The target is a DUF7831 domain-containing protein, possibly just one domain of it, and the binder is a 120-residue nanobody.

Target sequence: MTVIYQKFIFRSDLQANPEIKYLFGDNLVRTGYGGQAKEMRDEPNAIGVATKRTPSNRPGEFFSDDDFEANCAVIDNDLKVAFEHRRKGGILVIPADGLGTGLSELPQRAPRTNAYLVERLEELALMAPEHII

Starting nanobody: EVQLVESGGGLVQPGGSLTLSCAASGSSVSNYIMAWYRQAPGKKRELVAGIFRSGSTFYMDSVKGRFTISRDNAKNSVYLQMNSLRAEDTAVYYCAALERGSSGIAVHYWGQGTLVTVSS

Computed backbone of the complex, before any changes:
């Protein structure tokens, strides 16, 4: 089984495919229904990965690389379920635009943190299902 | 589309070293995330080490400190230096290239594999 990069993800997709796990960009407070969380928060097969401090767009509510080590630790923790799911050969859906690329503005505000996240997402894709010929 | 051919497998004693090579054709290795996998008899194929397009590398815990992945874009090749080999490293080793397919599904291209046997 594999990783799917899906452009448009709807709550009905998650509900129809309970065995598939879906990543979405989240915040440290784990609240709000903006951006990717609109369709995915509260679904049992959704995995929130923090890319922002709160759902607000006020200054100080975004990740920055001043907190690089803490940001990476949170991302690692949030991705544990995804790595275990992939180790078992489970299908994982990643938004085609990546995580943190919308409201979180992660590439602009925390480029080192963003690079770390991108590499972790690519690592998840490398955990491909076996195909024995 | 990339084609991959592994070489360098063989019989080696515990504690020994071996270098695996992966020669690519049809496309540049720099276009892909490159990785080594292995499959021991009766086991599922498992990721061993990878190298991102940026050149950053990563390793599974079981091989960290003992194995080194590298890439040579000029020779269109990827290598796995294996040191301090153990019996549990015995497996068929596969080179793989990963890209995001046009349909939005991750696509792996596989080599044929090369056998590494670690035995007294």
């Amino acid at each position: 089984m594999t990783v799917i990069y899906q452009k448009f993800i709807f709550r009905s997709d998650l509900q129809a495919n309970p065995e598939i796990k879906y990543l979405f960009g989240d915040n440290l407070v784990r609240t709000g229904y903006g951006g990717q969380a609109k369709e995915m928060r509260d679904e049992p097969n959704a995995i929130g990965v923090a890319t922002k401090r709160t759902p607000s767009n006020r200054p100080g509510e975004f990740f920055s690389d001043d907190d690089f080590e803490a940001n990476c630790a949170v991302i690692d923790n949030d991705l544990k379920v995804a790595f275990e799911h992939r180790r078992k050969g489970g299908i994982l859906v990643i938004p085609a635009d990546g995580l943190g690329t919308g409201l979180s503005e992660l590439p602009q505000r925390a480029p080192r943190t963003n690079a770390y996240l991108v590499e972790r997402l690519e690592e998840l894709a490398l955990m491909a299902p076996e195909h024995i010929i | 589309e990339v084609q991959l051919v592994e070489s360098g497998g063989g019989l080696v004693q515990p504690g020994g070293s071996l270098t695996l090579s992966c020669a690519a054709s049809g496309s540049s290795v720099s276009n892909y995330i490159m990785a080594w996998y292995r499959q021991a008899p009766g086991k599922k194929r498992e990721l061993v080490a990878g190298i991102f397009r940026s050149g950053s590398t990563f390793y599974m815990d079981s091989v960290k400190g003992r194995f080194t992945i590298s890439r040579d874009n000029a020779k269109n090749s990827v290598y796995l230096q294996m040191n301090s080999l153990r019996a549990e490293d015995t497996a068929v080793y596969y080179c793989a290239a990963l890209e995001r397919g046009s349909s939005g599904i991750a696509v792996h291209y596989w080599g044929q594999g090369t056998l590494v046997t670690v035995s007294s």

The site on the target spans a helical face (E119, E122, E123, A125, L126), a strand (V3 to Y5) and nearby loops. Numbering runs sequentially along each chain, not by an antibody scheme. Every structure and outcome here is computed, with nothing measured in a lab. Each candidate is made from, and compared with, the best design so far, called the template.

What's the verdict on swapping the binder's F to N at position 52 and G to Y at position 104?

Result: Unfavourable, with far weaker predicted binding. In the template, F52 in CDR2 rests against target E119 and E122, while G104 in CDR3 hydrogen-bonds to target Y5, backbone to backbone. The candidate cannot be placed reliably, and neither swap can be blamed alone.

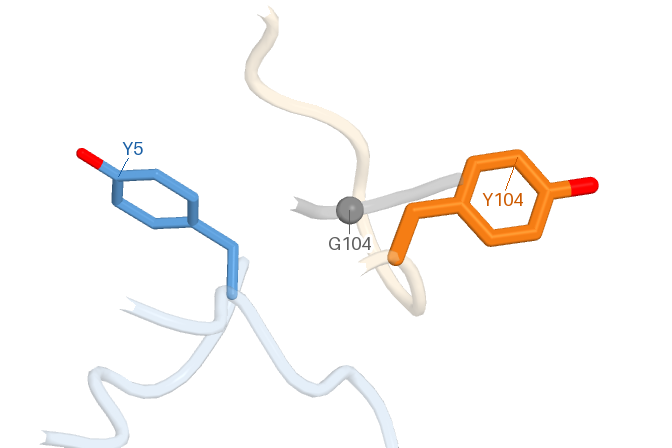
G to Y at position 104 beside target Y5, with the old side chain gray, the new one orange and target residues blue. Dashes in these pictures mark polar contacts in a single prediction; only those that persist from model to model count as bonds in the text.

Would the nanobody bind better or worse after S to K at position 56?

Result: Worse, by prediction. S56 in CDR2 hydrogen-bonds to target E119. Lysine looks a natural partner for glutamate, but no dependable pose emerges. Its long side chain may overshoot a contact that suits a shorter polar group.

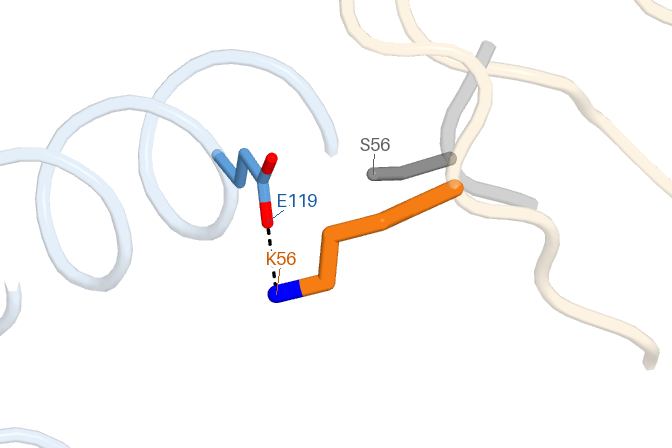
S to K at position 56, with target E119.

Should G to M at position 104, with H to V at position 108, count as a gain in binding?

Result: No, it is predicted to lose binding. Both sit in CDR3, where G104 pairs with the backbone of target Y5 and H108 only grazes target A125, L126 and A128. The new contacts are uncertain. Glycine's flexibility may help the loop meet the strand, though this pair cannot establish that.

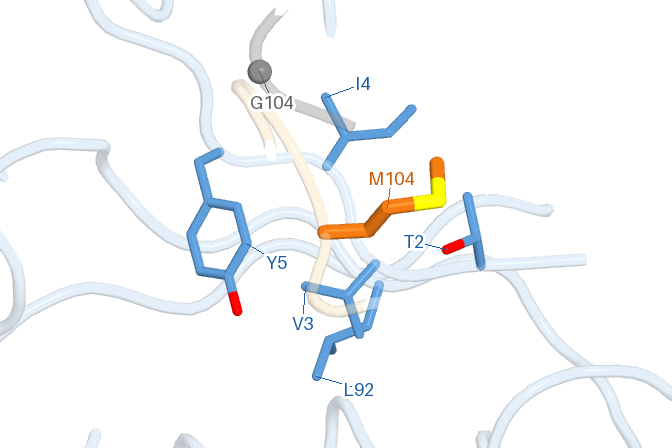
G to M at position 104, overlaid on the template's pose, with target T2, V3, I4, Y5 and L92.

With A to N at position 106, would the binder hold the target more firmly?

Result: No, less firmly in the model. A106 in CDR3 nestles against target V3 and makes backbone hydrogen bonds with T2 and V3. The candidate's placement is unclear, but a larger, polar side chain plausibly fits poorly so close to the strand.

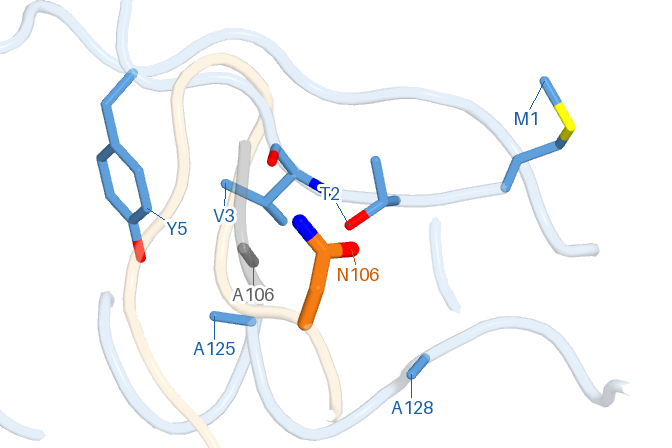
A to N at position 106, overlaid on the template's pose, with target M1, T2, V3, Y5, A125 and A128.

Does I to F at position 33 weaken the interaction?

Result: Yes, the computed interaction weakens. I33 in CDR1 lies against E122 and L126 of the target helix. An aromatic ring may be too bulky here, although there is no trustworthy pose to confirm it.

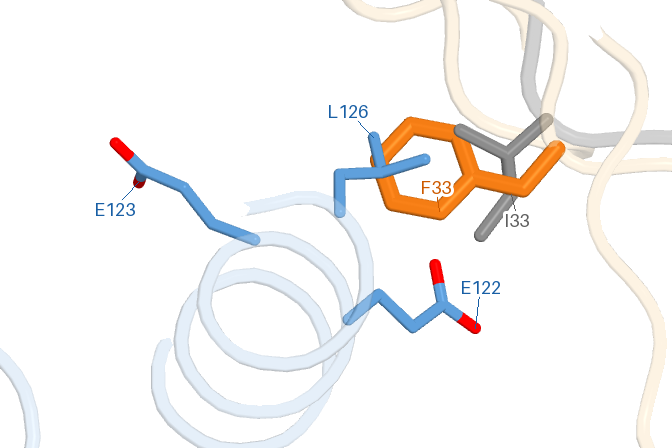
I to F at position 33, with target E122, E123 and L126.

Is the candidate with F to L at position 58 worse at binding than the template?

Result: No, it is predicted to be far better, and it becomes the template. F58 in CDR2 touches target E123 and L126, whereas leucine keeps only E123. Losing a contact does not explain the gain; perhaps the smaller side chain lets its neighbours settle more comfortably on the helix.

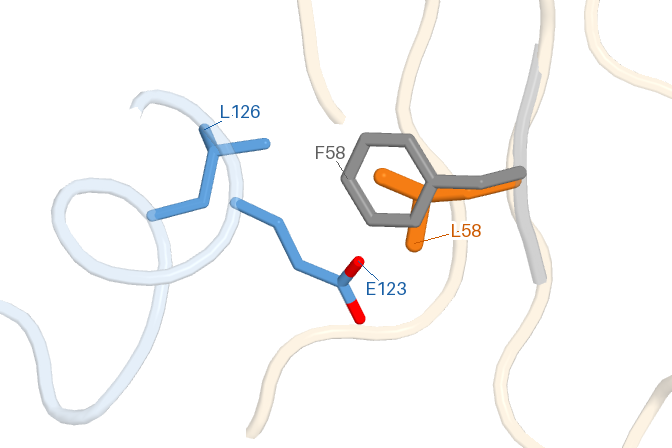
F to L at position 58, with target E123 and L126.

What's the verdict on A to V at position 35?

Result: Unfavourable, with much weaker binding expected. Alanine and valine at this CDR1 position both just brush target L126, so the contacts leave the drop unexplained. Valine's branched side chain might crowd the nanobody's own residues.

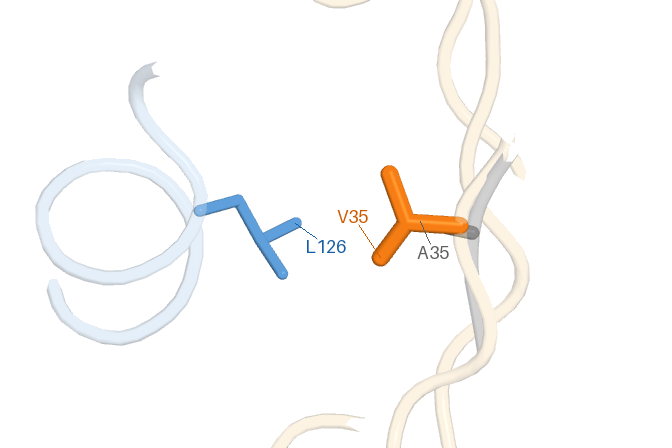
A to V at position 35, with target L126.

Would binding be better or worse after I to V at position 33?

Result: Better, by prediction, and the swap is carried forward. Valine meets target E122 and L126 just as isoleucine does, with one carbon fewer. Together with the loss for phenylalanine, this suggests a tight space that prefers a compact hydrophobic residue.

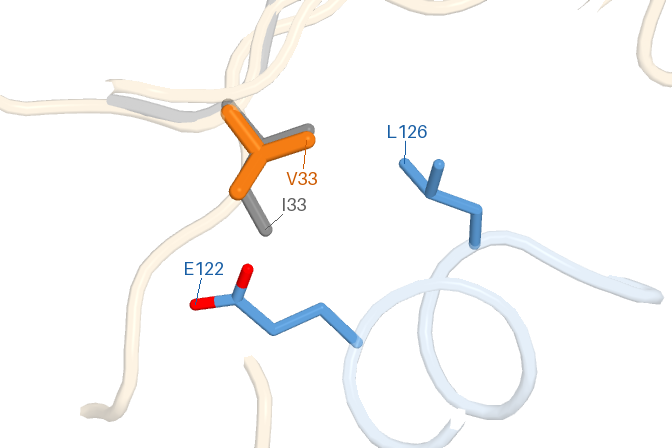
I to V at position 33, with target E122 and L126.

Should F to K at position 52 be considered a gain-of-binding swap?

Result: No, modelled binding falls sharply. The template's ring lies on target E119 and E122, while lysine runs along E119 and E123 and forms salt bridges with both. Exposed charges are already well solvated, so pairing them may repay less than the broad aromatic contact provides.

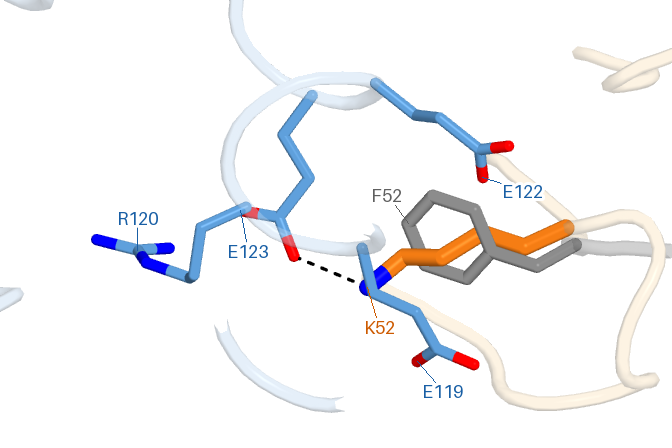
F to K at position 52, with target E119, R120, E122 and E123.

Given H to V at position 108 alone, would the binder hold on more firmly?

Result: No, its predicted hold is about the same, and the template stays. In this template H108 leans on target P129, while valine finds no lasting contact. That contact seems dispensable, which points to methionine at position 104 as the likelier cause of the earlier paired loss, although the template has since changed.

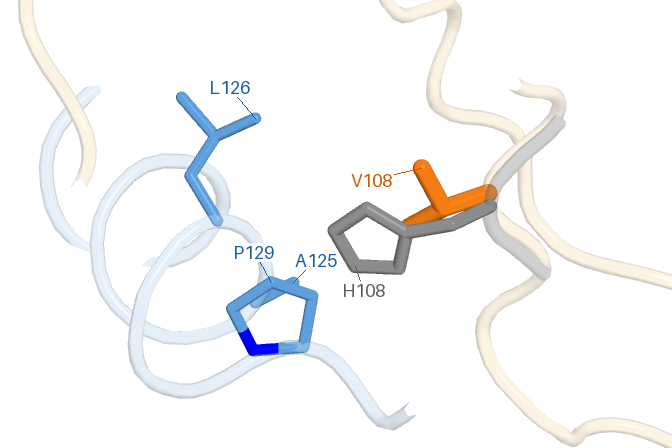
H to V at position 108, with target A125, L126 and P129.

Does S to Y at position 54 weaken the interaction?

Result: Yes, greatly, in the prediction. S54 in CDR2 hydrogen-bonds to target E119. Tyrosine spreads over A115, V118 and E119, bonding to E119 through its backbone, and the pose shifts. Binder F52 and G55 gain contacts, but V33 loses target L126, and framework Y37 loses both its hydrogen bond to the L126 backbone and its contact with P129. Gains at one end of the helix apparently cost more at the other.

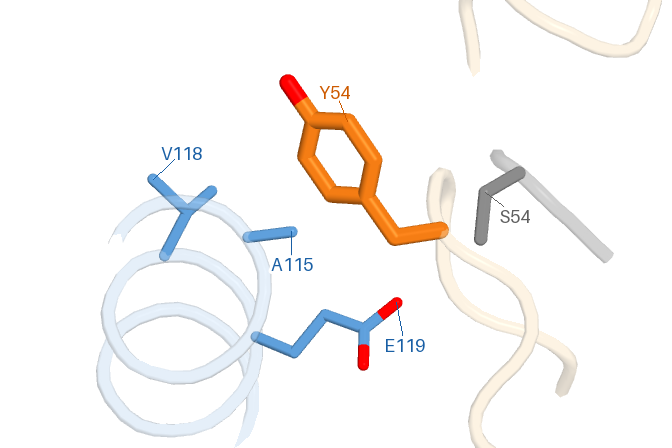
S to Y at position 54, with target A115, V118 and E119.

Is the candidate with G to P at position 104 and H to Y at position 108 worse than the template?

Result: Yes, its computed binding is worse. Proline retains the backbone hydrogen bond with target Y5. Tyrosine keeps target P129, reaches A125 and hydrogen-bonds to its backbone. These contacts do not account for the loss; proline may strain CDR3, but the swaps' effects cannot be separated.

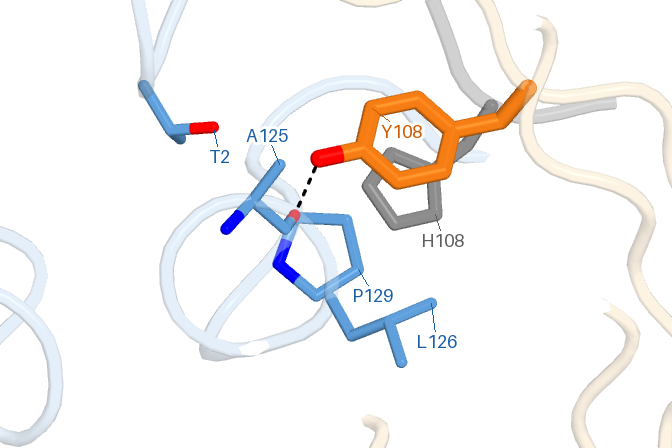
H to Y at position 108, with target T2, A125, L126 and P129.

What's the verdict on F to E at position 52 with L to F at position 98?

Result: Unfavourable, with far weaker predicted binding. F52 covers target E119 and E122, and L98 in CDR3 fits against A125 and L126. No convincing arrangement is found for the candidate. Glutamate could be repelled by the acidic helix, phenylalanine could crowd the hydrophobic patch, or both.

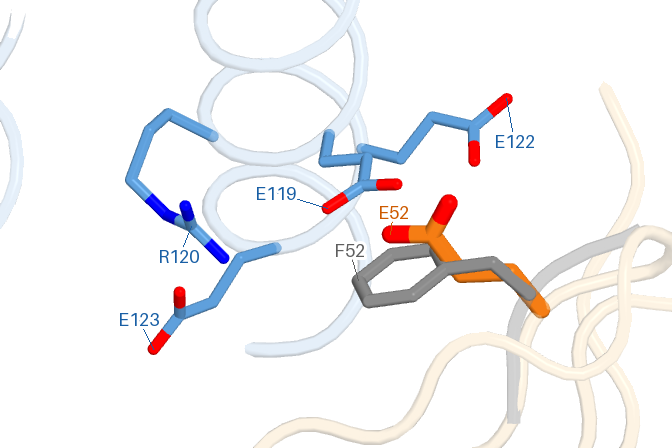
F to E at position 52, with target E119, R120, E122 and E123.

Would the nanobody bind better or worse after S to N at position 56 and H to L at position 108?

Result: Better, as modelled, and both swaps join the template. Asparagine preserves the hydrogen bond to target E119 and also rests against that residue. Leucine only skims target L126 and P129, where histidine sits against P129, and binder R45 loses contact with target I132. The closer fit at E119 is a plausible reason, but neither swap is tested alone.

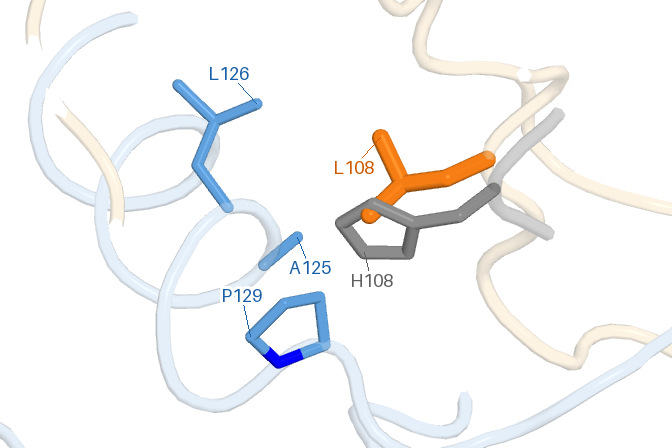
H to L at position 108, with target A125, L126 and P129.

Should R to I at position 100 count as a gain in binding?

Result: No, the predicted effect is neutral, so arginine stays. Both side chains at this CDR3 position lie against target Y5. Isoleucine gives up the hydrogen bond to the backbone of target A96, and binder N56 loses its packing against E119, which suggests neither contact is essential.

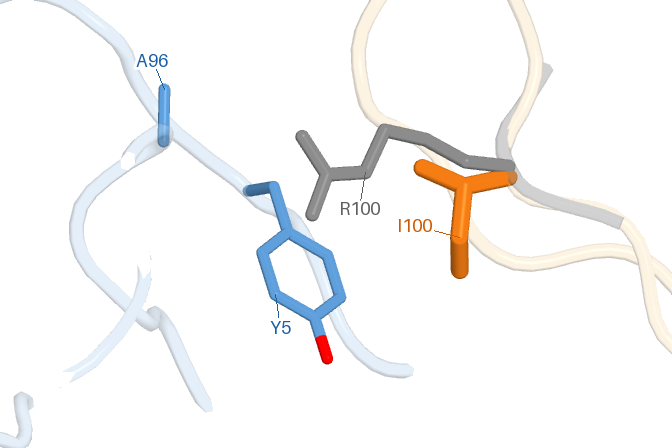
R to I at position 100, with target Y5 and A96.

The best design overall carries I to V at position 33, S to N at position 56, F to L at position 58 and H to L at position 108. It is predicted to bind far better than the start, with a confidently modelled interface.

Final nanobody: EVQLVESGGGLVQPGGSLTLSCAASGSSVSNYVMAWYRQAPGKKRELVAGIFRSGNTLYMDSVKGRFTISRDNAKNSVYLQMNSLRAEDTAVYYCAALERGSSGIAVLYWGQGTLVTVSS

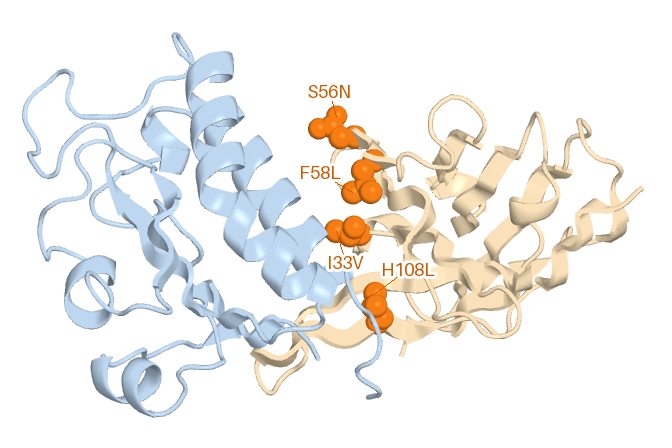
The whole final complex, with the target pale blue, the binder pale orange and side chains that differ from the start as orange spheres.

The predictions favour a binder that fits closely along both the target's helix and its strand. Around target L126, that means aliphatic residues such as V33, L47 and L98, a small A35, and Y37 bonding to the target backbone. Along the glutamates, it means aromatic F52 and moderately sized L58 for packing, R53 for a salt bridge to target E122, and short polar residues at positions 54 and 56 for hydrogen bonds to E119. At the strand, small G104 and A106 supply backbone pairing, while positions 100 and 108 tolerate some change.

The predictions disfavour extra bulk at positions 33, 35, 54, 58 and 106, lysine at 52 or 56 despite the acidic surface, and probably replacing G104. On this target, fit appears to matter more than added contacts or opposite charge.